# Fitting a nanobody to the YdaS antitoxin

The YdaS antitoxin of the YdaST toxin-antitoxin system from Hyphomicrobiales poses an awkward chemical problem: it mixes greasy side chains with charged ones, across both helices and loops. A binder has to cover nonpolar surface without stranding charges or backbone groups away from water.

Target sequence: MLRMTRAELHELVWSKPMTEIARLYGVRDQHVAQACDAHEIARPRPGHWQKVEHGKSVETAALDNKNHSPEAIIIIEPAVGRPGRLQWGDEDDAAKRRAA

Starting nanobody (VHH): EVQLVESGGGLVQAGESLRLSCAASGSTYSIIQMGWYRQPPGKQREGVAAINSDGETIYAESVKGRFAISKANAKNTVYLQMNSLRPEDTAVYYCKVTGILRSYWGQGTQVTVSS

The predicted pose of the binder on its target:
């Protein structure tokens, strides 16, 4: 199971496309979207990532905390039949990119 | 933010055992994977063992059958049991914790295996 705070899910969905999140974490993009909707987390609109890819100006929607705490815990089920995501670490921190 | 406290390193003779531990504190609910890496003298850092939130494990081929990774979920603590140690296991061992947004590294602990 994938566990994170509401604030972390907000940051995650605005950092990369839903399809990439699904692939990296072995979850269904439908379940990620459902978790966002259930916790009042705005998601990028269709076309957002095309704008990013082409260097266009984009805005991140703010996290509205009126009804839900940013510390609320969100659980997203793994996708059935997906392989585990165990790996040695792919240098997922850009500041720690390997020296060439 | 996640803070890591490593312990258990030291100097041992070949054939002996050591147990490393790494306790994570702070925002630990979003940890996806915990593991151990090592950097032998004059070599690049390499993966040793990792365990994910589902309890699945992976090991470097050179340590399979000798090392065992485990975790105490309630404590957010990962352990590396290192049995039948060899001089080539000499390295600085690093705990790595992979969160949903970023990864965290321990300070490293020296393990030295004399023949």
């Amino acid at each position: 199971m994938l566990r994170m705070t509401r604030a972390e899910l907000h940051e995650l969905v605005w950092s990369k496309p839903m399809t990439e999140i699904a692939r990296l974490y072995g979850v269904r993009d439908q379940h990620v979207a459902q978790a966002c909707d259930a916790h009042e987390i705005a998601r990028p609109r269709p076309g957002h990532w095309q704008k990013v890819e082409h260097g266009k100006s984009v805005e991140t929607a703010a996290l509205d905390n009126k009804n839900h705490s940013p510390e609320a815990i969100i659980i997203i089920e793994p996708a059935v039949g997906r392989p585990g995501r165990l790996q040695w670490g792919d240098e997922d921190d850009a500041a720690k990119r390997r020296a060439a | 933010e996640v803070q890591l406290v490593e312990s258990g390193g030291g100097l041992v003779q070949a054939g002996e055992s050591l147990r490393l531990s790494c306790a994570a504190s702070g925002s630990t609910y979003s940890i996806i994977q915990m593991g151990w890496y090592r950097q032998p003298p004059g070599k690049q850092r390499e993966g040793v063992a990792a365990i994910n939130s589902d309890g699945e494990t992976i090991y470097a081929e050179s340590v399979k059958g000798r090392f065992a990774i485990s975790k105490a979920n309630a404590k957010n603590t990962v352990y590396l049991q290192m049995n039948s140690l060899r001089p080539e296991d000499t390295a600085v061992y690093y705990c790595k914790v992979t969160g949903i947004l970023r990864s965290y590294w321990g300070q490293g602990t020296q393990v030295t295996v004399s023949s």

Every structure and every mutation's effect here is computed, not measured. Numbering runs sequentially along each chain, without an antibody scheme. Mutations are always in the binder, and each variant is built on, and compared with, the best design so far.

## The three CDR loops

The first variant is E56Q+Y59L, in CDR2. The starting design has no reliable placement on the target, so none of its residues has assignable contacts. With this pair in place, predicted binding stays about level, and the starting design is retained. Q56 grazes target L86 and L59 grazes target W88, probably too lightly to matter.

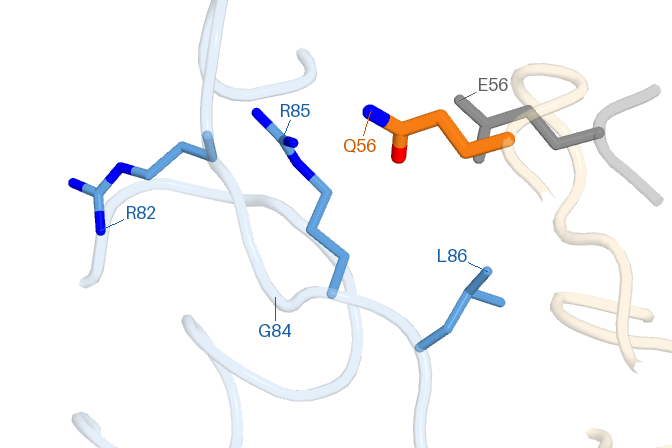
E56Q near target G84, R85 and L86, with the old side chain gray, the new one orange and target residues blue. These views use one predicted model apiece and draw its polar contacts as dashes; a bond that most other predictions lack is treated as absent in the text.

S30Y+L101M enlarges a CDR1 serine and swaps a CDR3 leucine for a more flexible chain. Once these are introduced, the nanobody is predicted to bind more loosely. Its placement remains uncertain, so contacts offer no explanation.

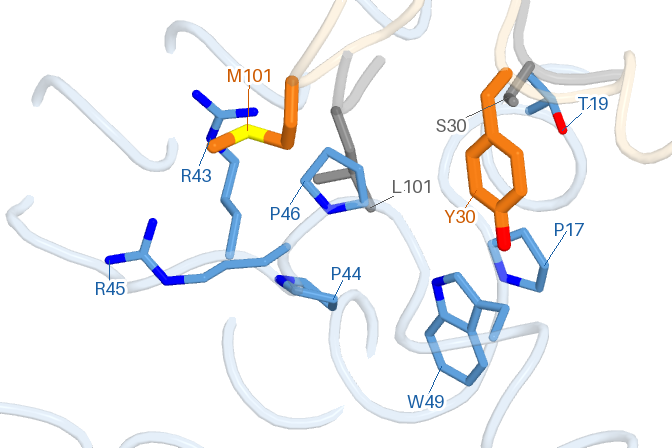
S30Y+L101M near target P17, R45 and W49, with the old binder laid onto the new pose.

I100V trims one carbon from a CDR3 side chain. The predicted outcome is essentially unchanged affinity, still without a dependable binding mode, and I100 stays.

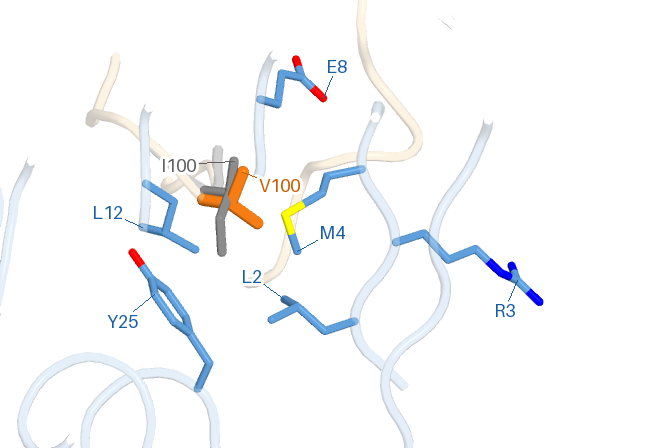
I100V with target L2, M4, L12 and Y25.

N52D+R102S adds an acid to CDR2 and removes a positive charge from CDR3. With both in place, modelled binding falls. The shift in charge could be responsible, but there is no trustworthy complex to check that against.

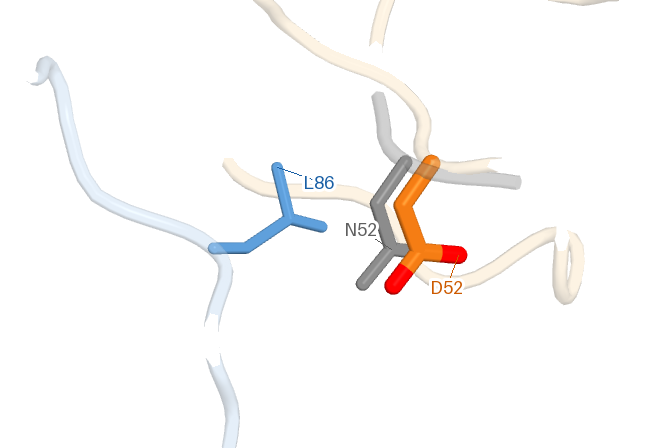
N52D beside target L86.

Q33H+I100T+S103Y puts rings into CDR1 and CDR3 and makes position 100 more polar. This binder is expected to hold the target more loosely. It too lacks a settled position, and the three effects cannot be separated.

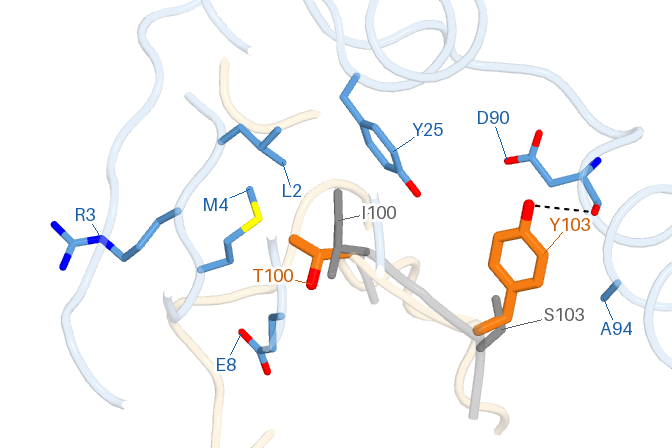
I100T+S103Y with target M4, Y25, D90 and A94.

Y29Q+Y59W replaces two tyrosines of the starting design, one with an amide and one with a larger ring. The predicted outcome is a gain of affinity, making this the best design so far. A defined complex now emerges, with Q29 against target R3 and W59 just reaching target W88. A slimmer residue may fit better beside the target's N-terminal strand, though neither mutation is tested alone.

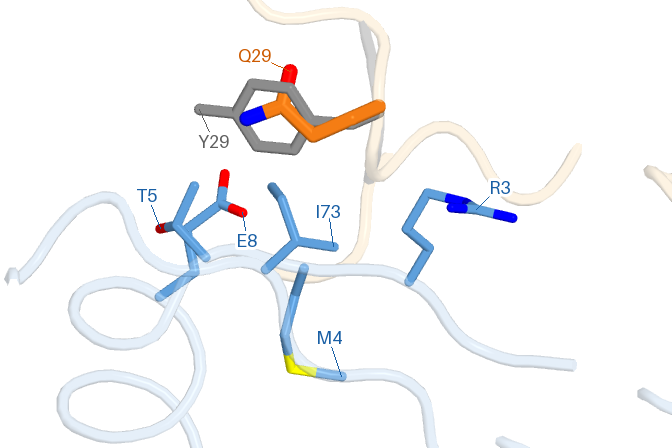
Y29Q with target R3, M4, T5 and E8.

## CDR3 at the target helices, and the flanking contacts

I58M+L101F changes two packing residues: I58 rests on target W88, and L101 on helical target residues E8, E11 and L12. With these mutations in place, predicted binding falls sharply, and the defined pose disappears. Both replacements are hydrophobic, so shape or bulk is the likelier problem.

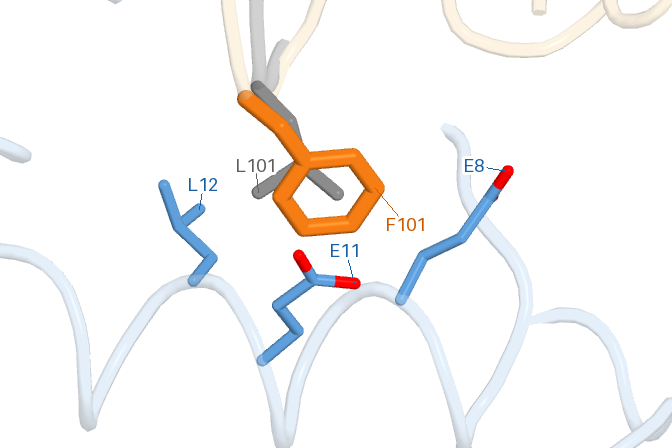
L101F with target E8, E11 and L12.

I58S+I100Y alters the same contact with target W88, along with I100, which nestles among target L2, M4, E8, L12 and Y25 and hydrogen-bonds through its backbone to that tyrosine. The resulting binder is predicted to bind far more loosely and cannot be placed reliably. Serine may give up useful packing, while tyrosine may push a hydroxyl into a largely greasy patch.

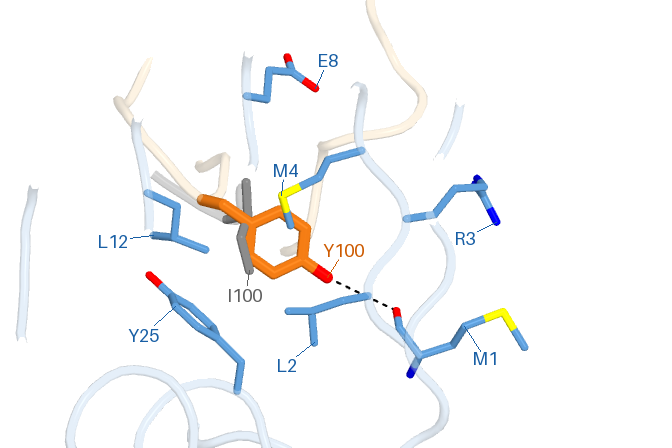
I100Y among target L2, M4, L12 and Y25.

L101D+S103Y changes the leucine on the target helix and a serine that only skims target D92 and K96. The predicted outcome is a large loss of affinity, with no clear binding mode. Repulsion between aspartate and target E8 and E11 is plausible, although the tyrosine may contribute.

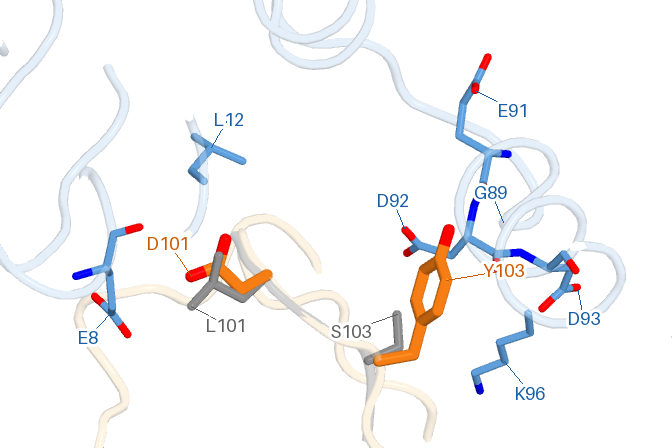
L101D+S103Y near target E8, L12, D92 and K96, with the variant laid onto the earlier design's pose.

In S30N+E56R+S103G, the old S30 lies against target M4 and hydrogen-bonds to target E8. E56 brushes target P83, G84 and L86, and S103 is similarly peripheral. With all three replaced, computed binding falls and the placement becomes uncertain. S30 has the most specific contacts to lose, but the cause is not isolated.

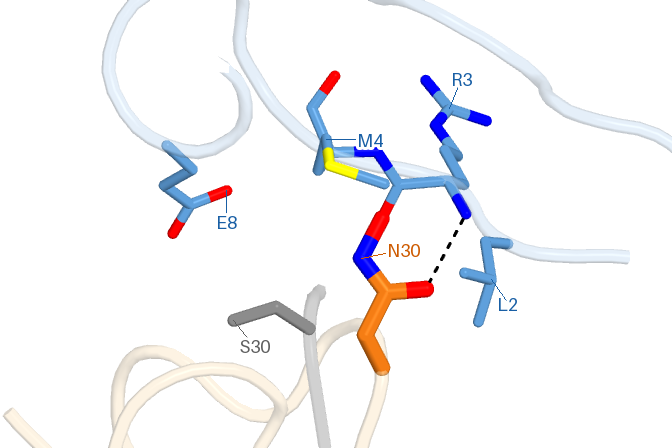
S30N with target L2, R3, M4 and E8.

W59L+S103L changes two glancing contacts, the first with target W88 and the second with target D92 and K96. This variant is predicted to bind much as before, so Y29Q+Y59W remains the best design so far. L59 still only skims the tryptophan, while L103 settles against target E91. Position 59 apparently does not need a large ring.

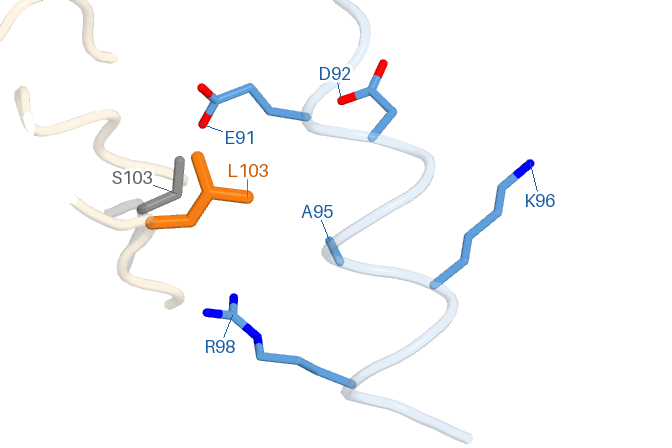
S103L near target E91, D92 and K96.

## The target's N-terminal strand and its neighbours

Q29T+I32P+I100F changes Q29 on target R3, I32 on target Y25, and I100 in the patch between strand and helices. The predicted outcome is a large gain of affinity, and all three are carried forward.

The pose shifts. T29 meets target R3 and M4, P32 keeps the contact with target Y25, and F100 lies on target L2, M4 and Y25. Binder T28 and S30 gain hydrogen bonds to target R3, including a backbone-to-backbone bond from S30. In exchange, S30 leaves target M4 and E8, and binder R102 loses its salt bridge with target E11. Proline may stiffen CDR1 for backbone pairing while phenylalanine covers nonpolar surface, but the credit belongs to the set.

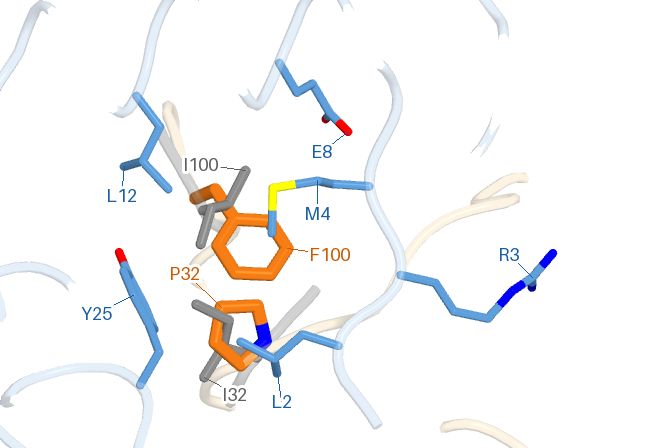
I100F+I32P with target L2, R3, M4 and Y25.

T29P+S30F+D54N changes both CDR1 residues lying along that strand, plus D54, which touches target P83 and hydrogen-bonds to the backbone of target G84. With these in place, predicted binding falls steeply, leaving no dependable pose. Proline or phenylalanine could disturb the backbone pairing, and asparagine could weaken the CDR2 hydrogen bond.

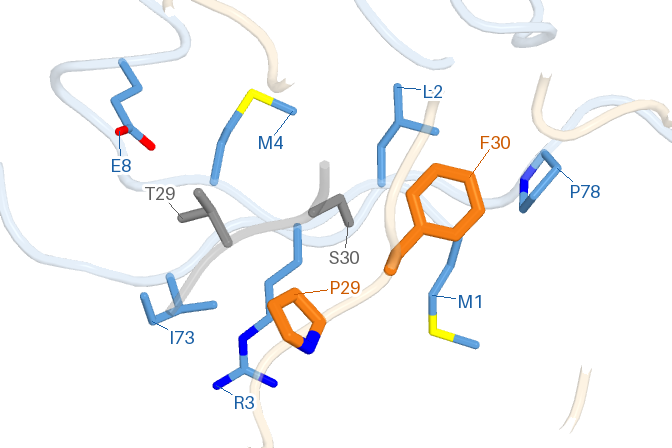
S30F+T29P with target M1, L2, R3 and M4.

T57I+L101I alters a faint contact with target L86 and the packing on target E8, E11 and L12. The nanobody is expected to bind about as before, and neither mutation is kept. Both isoleucines reproduce the old contacts, although binder T28 loses its bond to target R3. The helix seems to accept either aliphatic isomer.

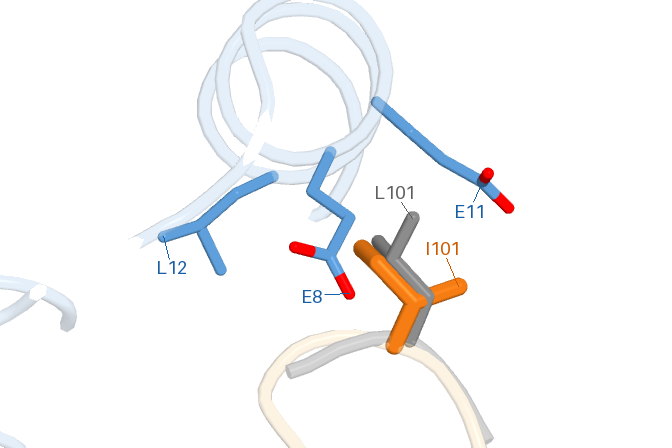
L101I against target E8, E11 and L12.

## CDR2 at the target's P83 to W88 loop, alongside CDR1 and CDR3

E56V replaces a glutamate resting on target P83. The predicted outcome is a gain of affinity, and this becomes the best design so far. Valine contacts both target P83 and L86, and binder Q33 now leans on target Q87. The T28 bond to target R3 is lost, as is a salt bridge from binder K96 to target E91. This single mutation earns the credit, probably because a compact nonpolar group suits proline and leucine better than a carboxylate does.

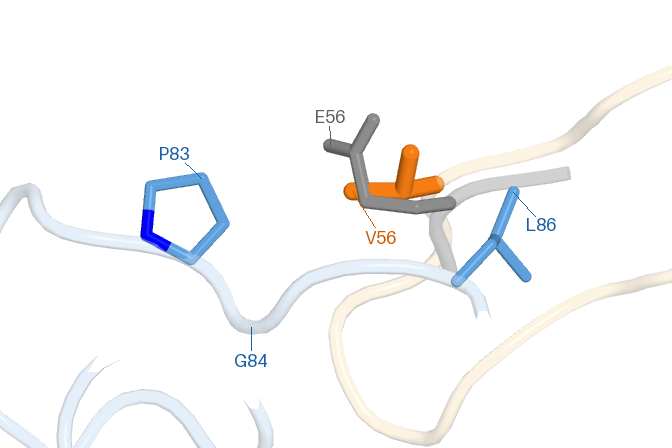
E56V with target P83, G84 and L86.

S30D+D54I changes two residues that hydrogen-bond to the target's backbone, S30 at M1 and R3, and D54 at G84. With the pair in place, modelled binding falls a long way. D30 keeps the bonds to target R3 but not M1. I54 still touches target P83, yet both it and binder N52 lose their bonds to target G84. Packing alone may be a poor substitute for those bonds, and the new charge at 30 may also cost something.

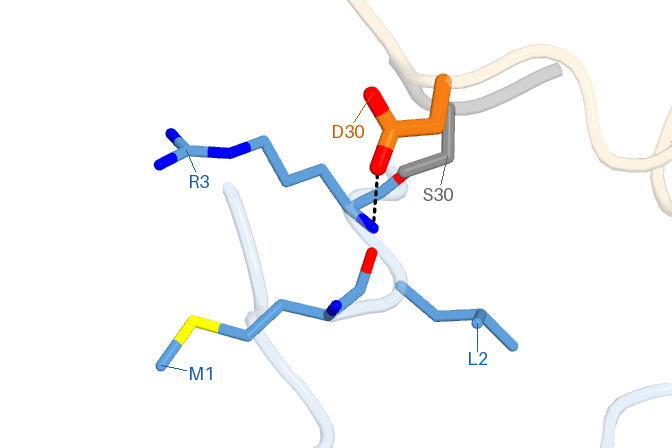
S30D beside target M1, L2 and R3.

V56E+L101F replaces the valine on target P83 and L86 and the leucine on the target helix. Once both are introduced, the binder is predicted to bind far more loosely. E56 loses target L86, while F101 touches the same residues as leucine. Binder S30 also lets go of target M1, and binder Q33 of target Q87. Undoing E56V probably explains part of the drop, and its size suggests that the ring at 101 fits poorly too.

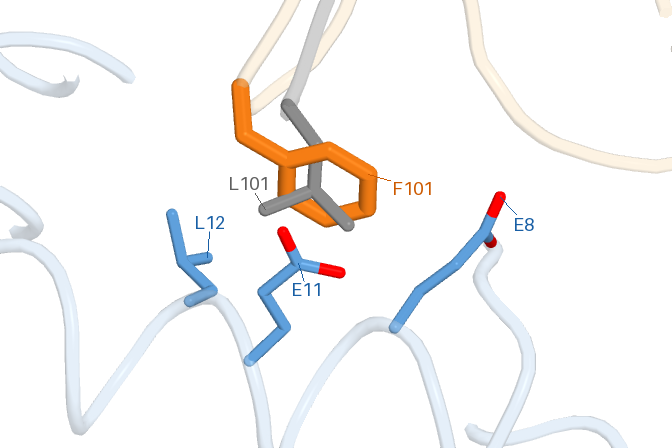
L101F against target E8, E11 and L12.

T29Y+V56E+F100I restores three starting residues, replacing T29 on target R3 and M4, V56 on the target loop, and F100 on target L2, M4 and Y25. The predicted outcome is a large loss of affinity, and the complex is no longer well defined. Disturbing three contact areas together is the likely cause.

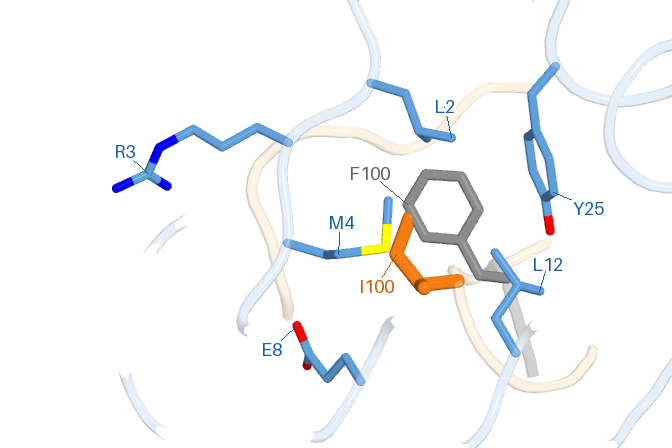
F100I with target L2, M4, L12 and Y25.

T29S+A50R trims the threonine on target R3 and M4 and lengthens an alanine that touches target W88. With both in place, predicted binding rises, and both are kept. S29 trades packing for a hydrogen bond to target E8. R50 lies along target L86 and W88 and bonds to the backbone of target Q87. Binder I58 also picks up that glutamine, while binder Q33 releases it and S30 loses its bond to target M1. Arginine may suit this loop by combining a greasy stem with a hydrogen-bonding tip, although either mutation could drive the gain.

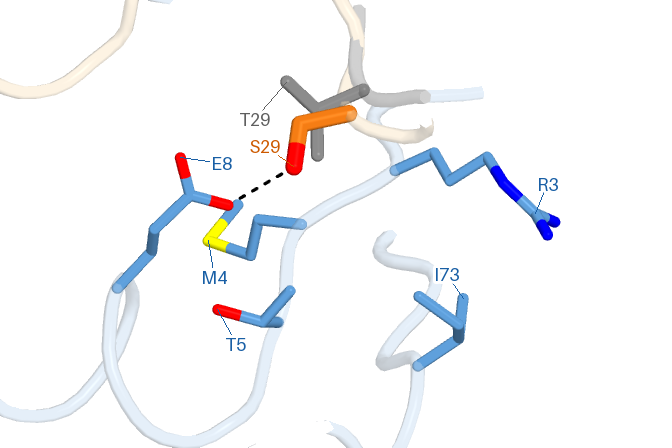
T29S with target R3, M4, T5 and E8.

## The interface as a whole

The best design overall carries Y29S+I32P+A50R+E56V+Y59W+I100F and is predicted to bind far better than the start, with a well-defined modelled interface.

Final sequence: EVQLVESGGGLVQAGESLRLSCAASGSTSSIPQMGWYRQPPGKQREGVARINSDGVTIWAESVKGRFAISKANAKNTVYLQMNSLRPEDTAVYYCKVTGFLRSYWGQGTQVTVSS

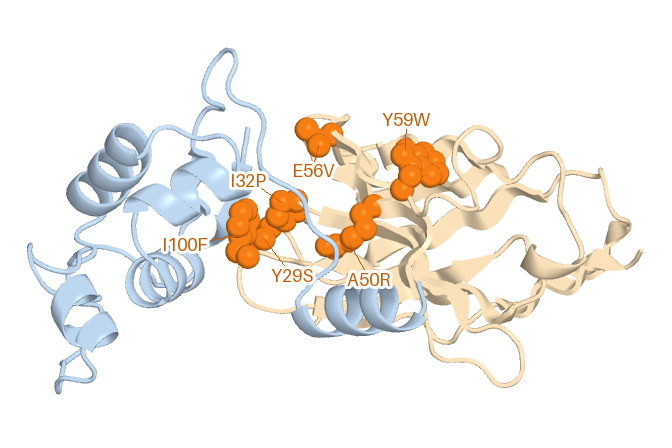
The whole final complex, with the target pale blue, the binder pale orange and side chains that differ from the start as orange spheres.

At the target's strand and helices, the predictions favor small polar residues beside a hydrophobic core. Binder T28 and S30 hydrogen-bond to target R3, and S29 to target E8. P32 rests on target Y25. In the final model, F100 covers target L2, M4, L12 and Y25, with a backbone bond to the tyrosine. Position 101 does best with leucine or isoleucine.

Along the target's loop, they favor nonpolar packing from binder V56 and I58, with R50, N52 and D54 supplying hydrogen bonds to the target backbone. Framework Y37 contacts target W88 and hydrogen-bonds to target D92, which also forms a salt bridge with binder K96. Binder positions 57, 59 and 103 appear to have some latitude.

The predictions argue against glutamate at binder position 56. More tentatively, since these come only in combination with other mutations, they disfavor anything larger than serine at 30, replacing N52, D54 or I58, a hydroxyl-bearing residue at 100, and a ring or an acid at 101.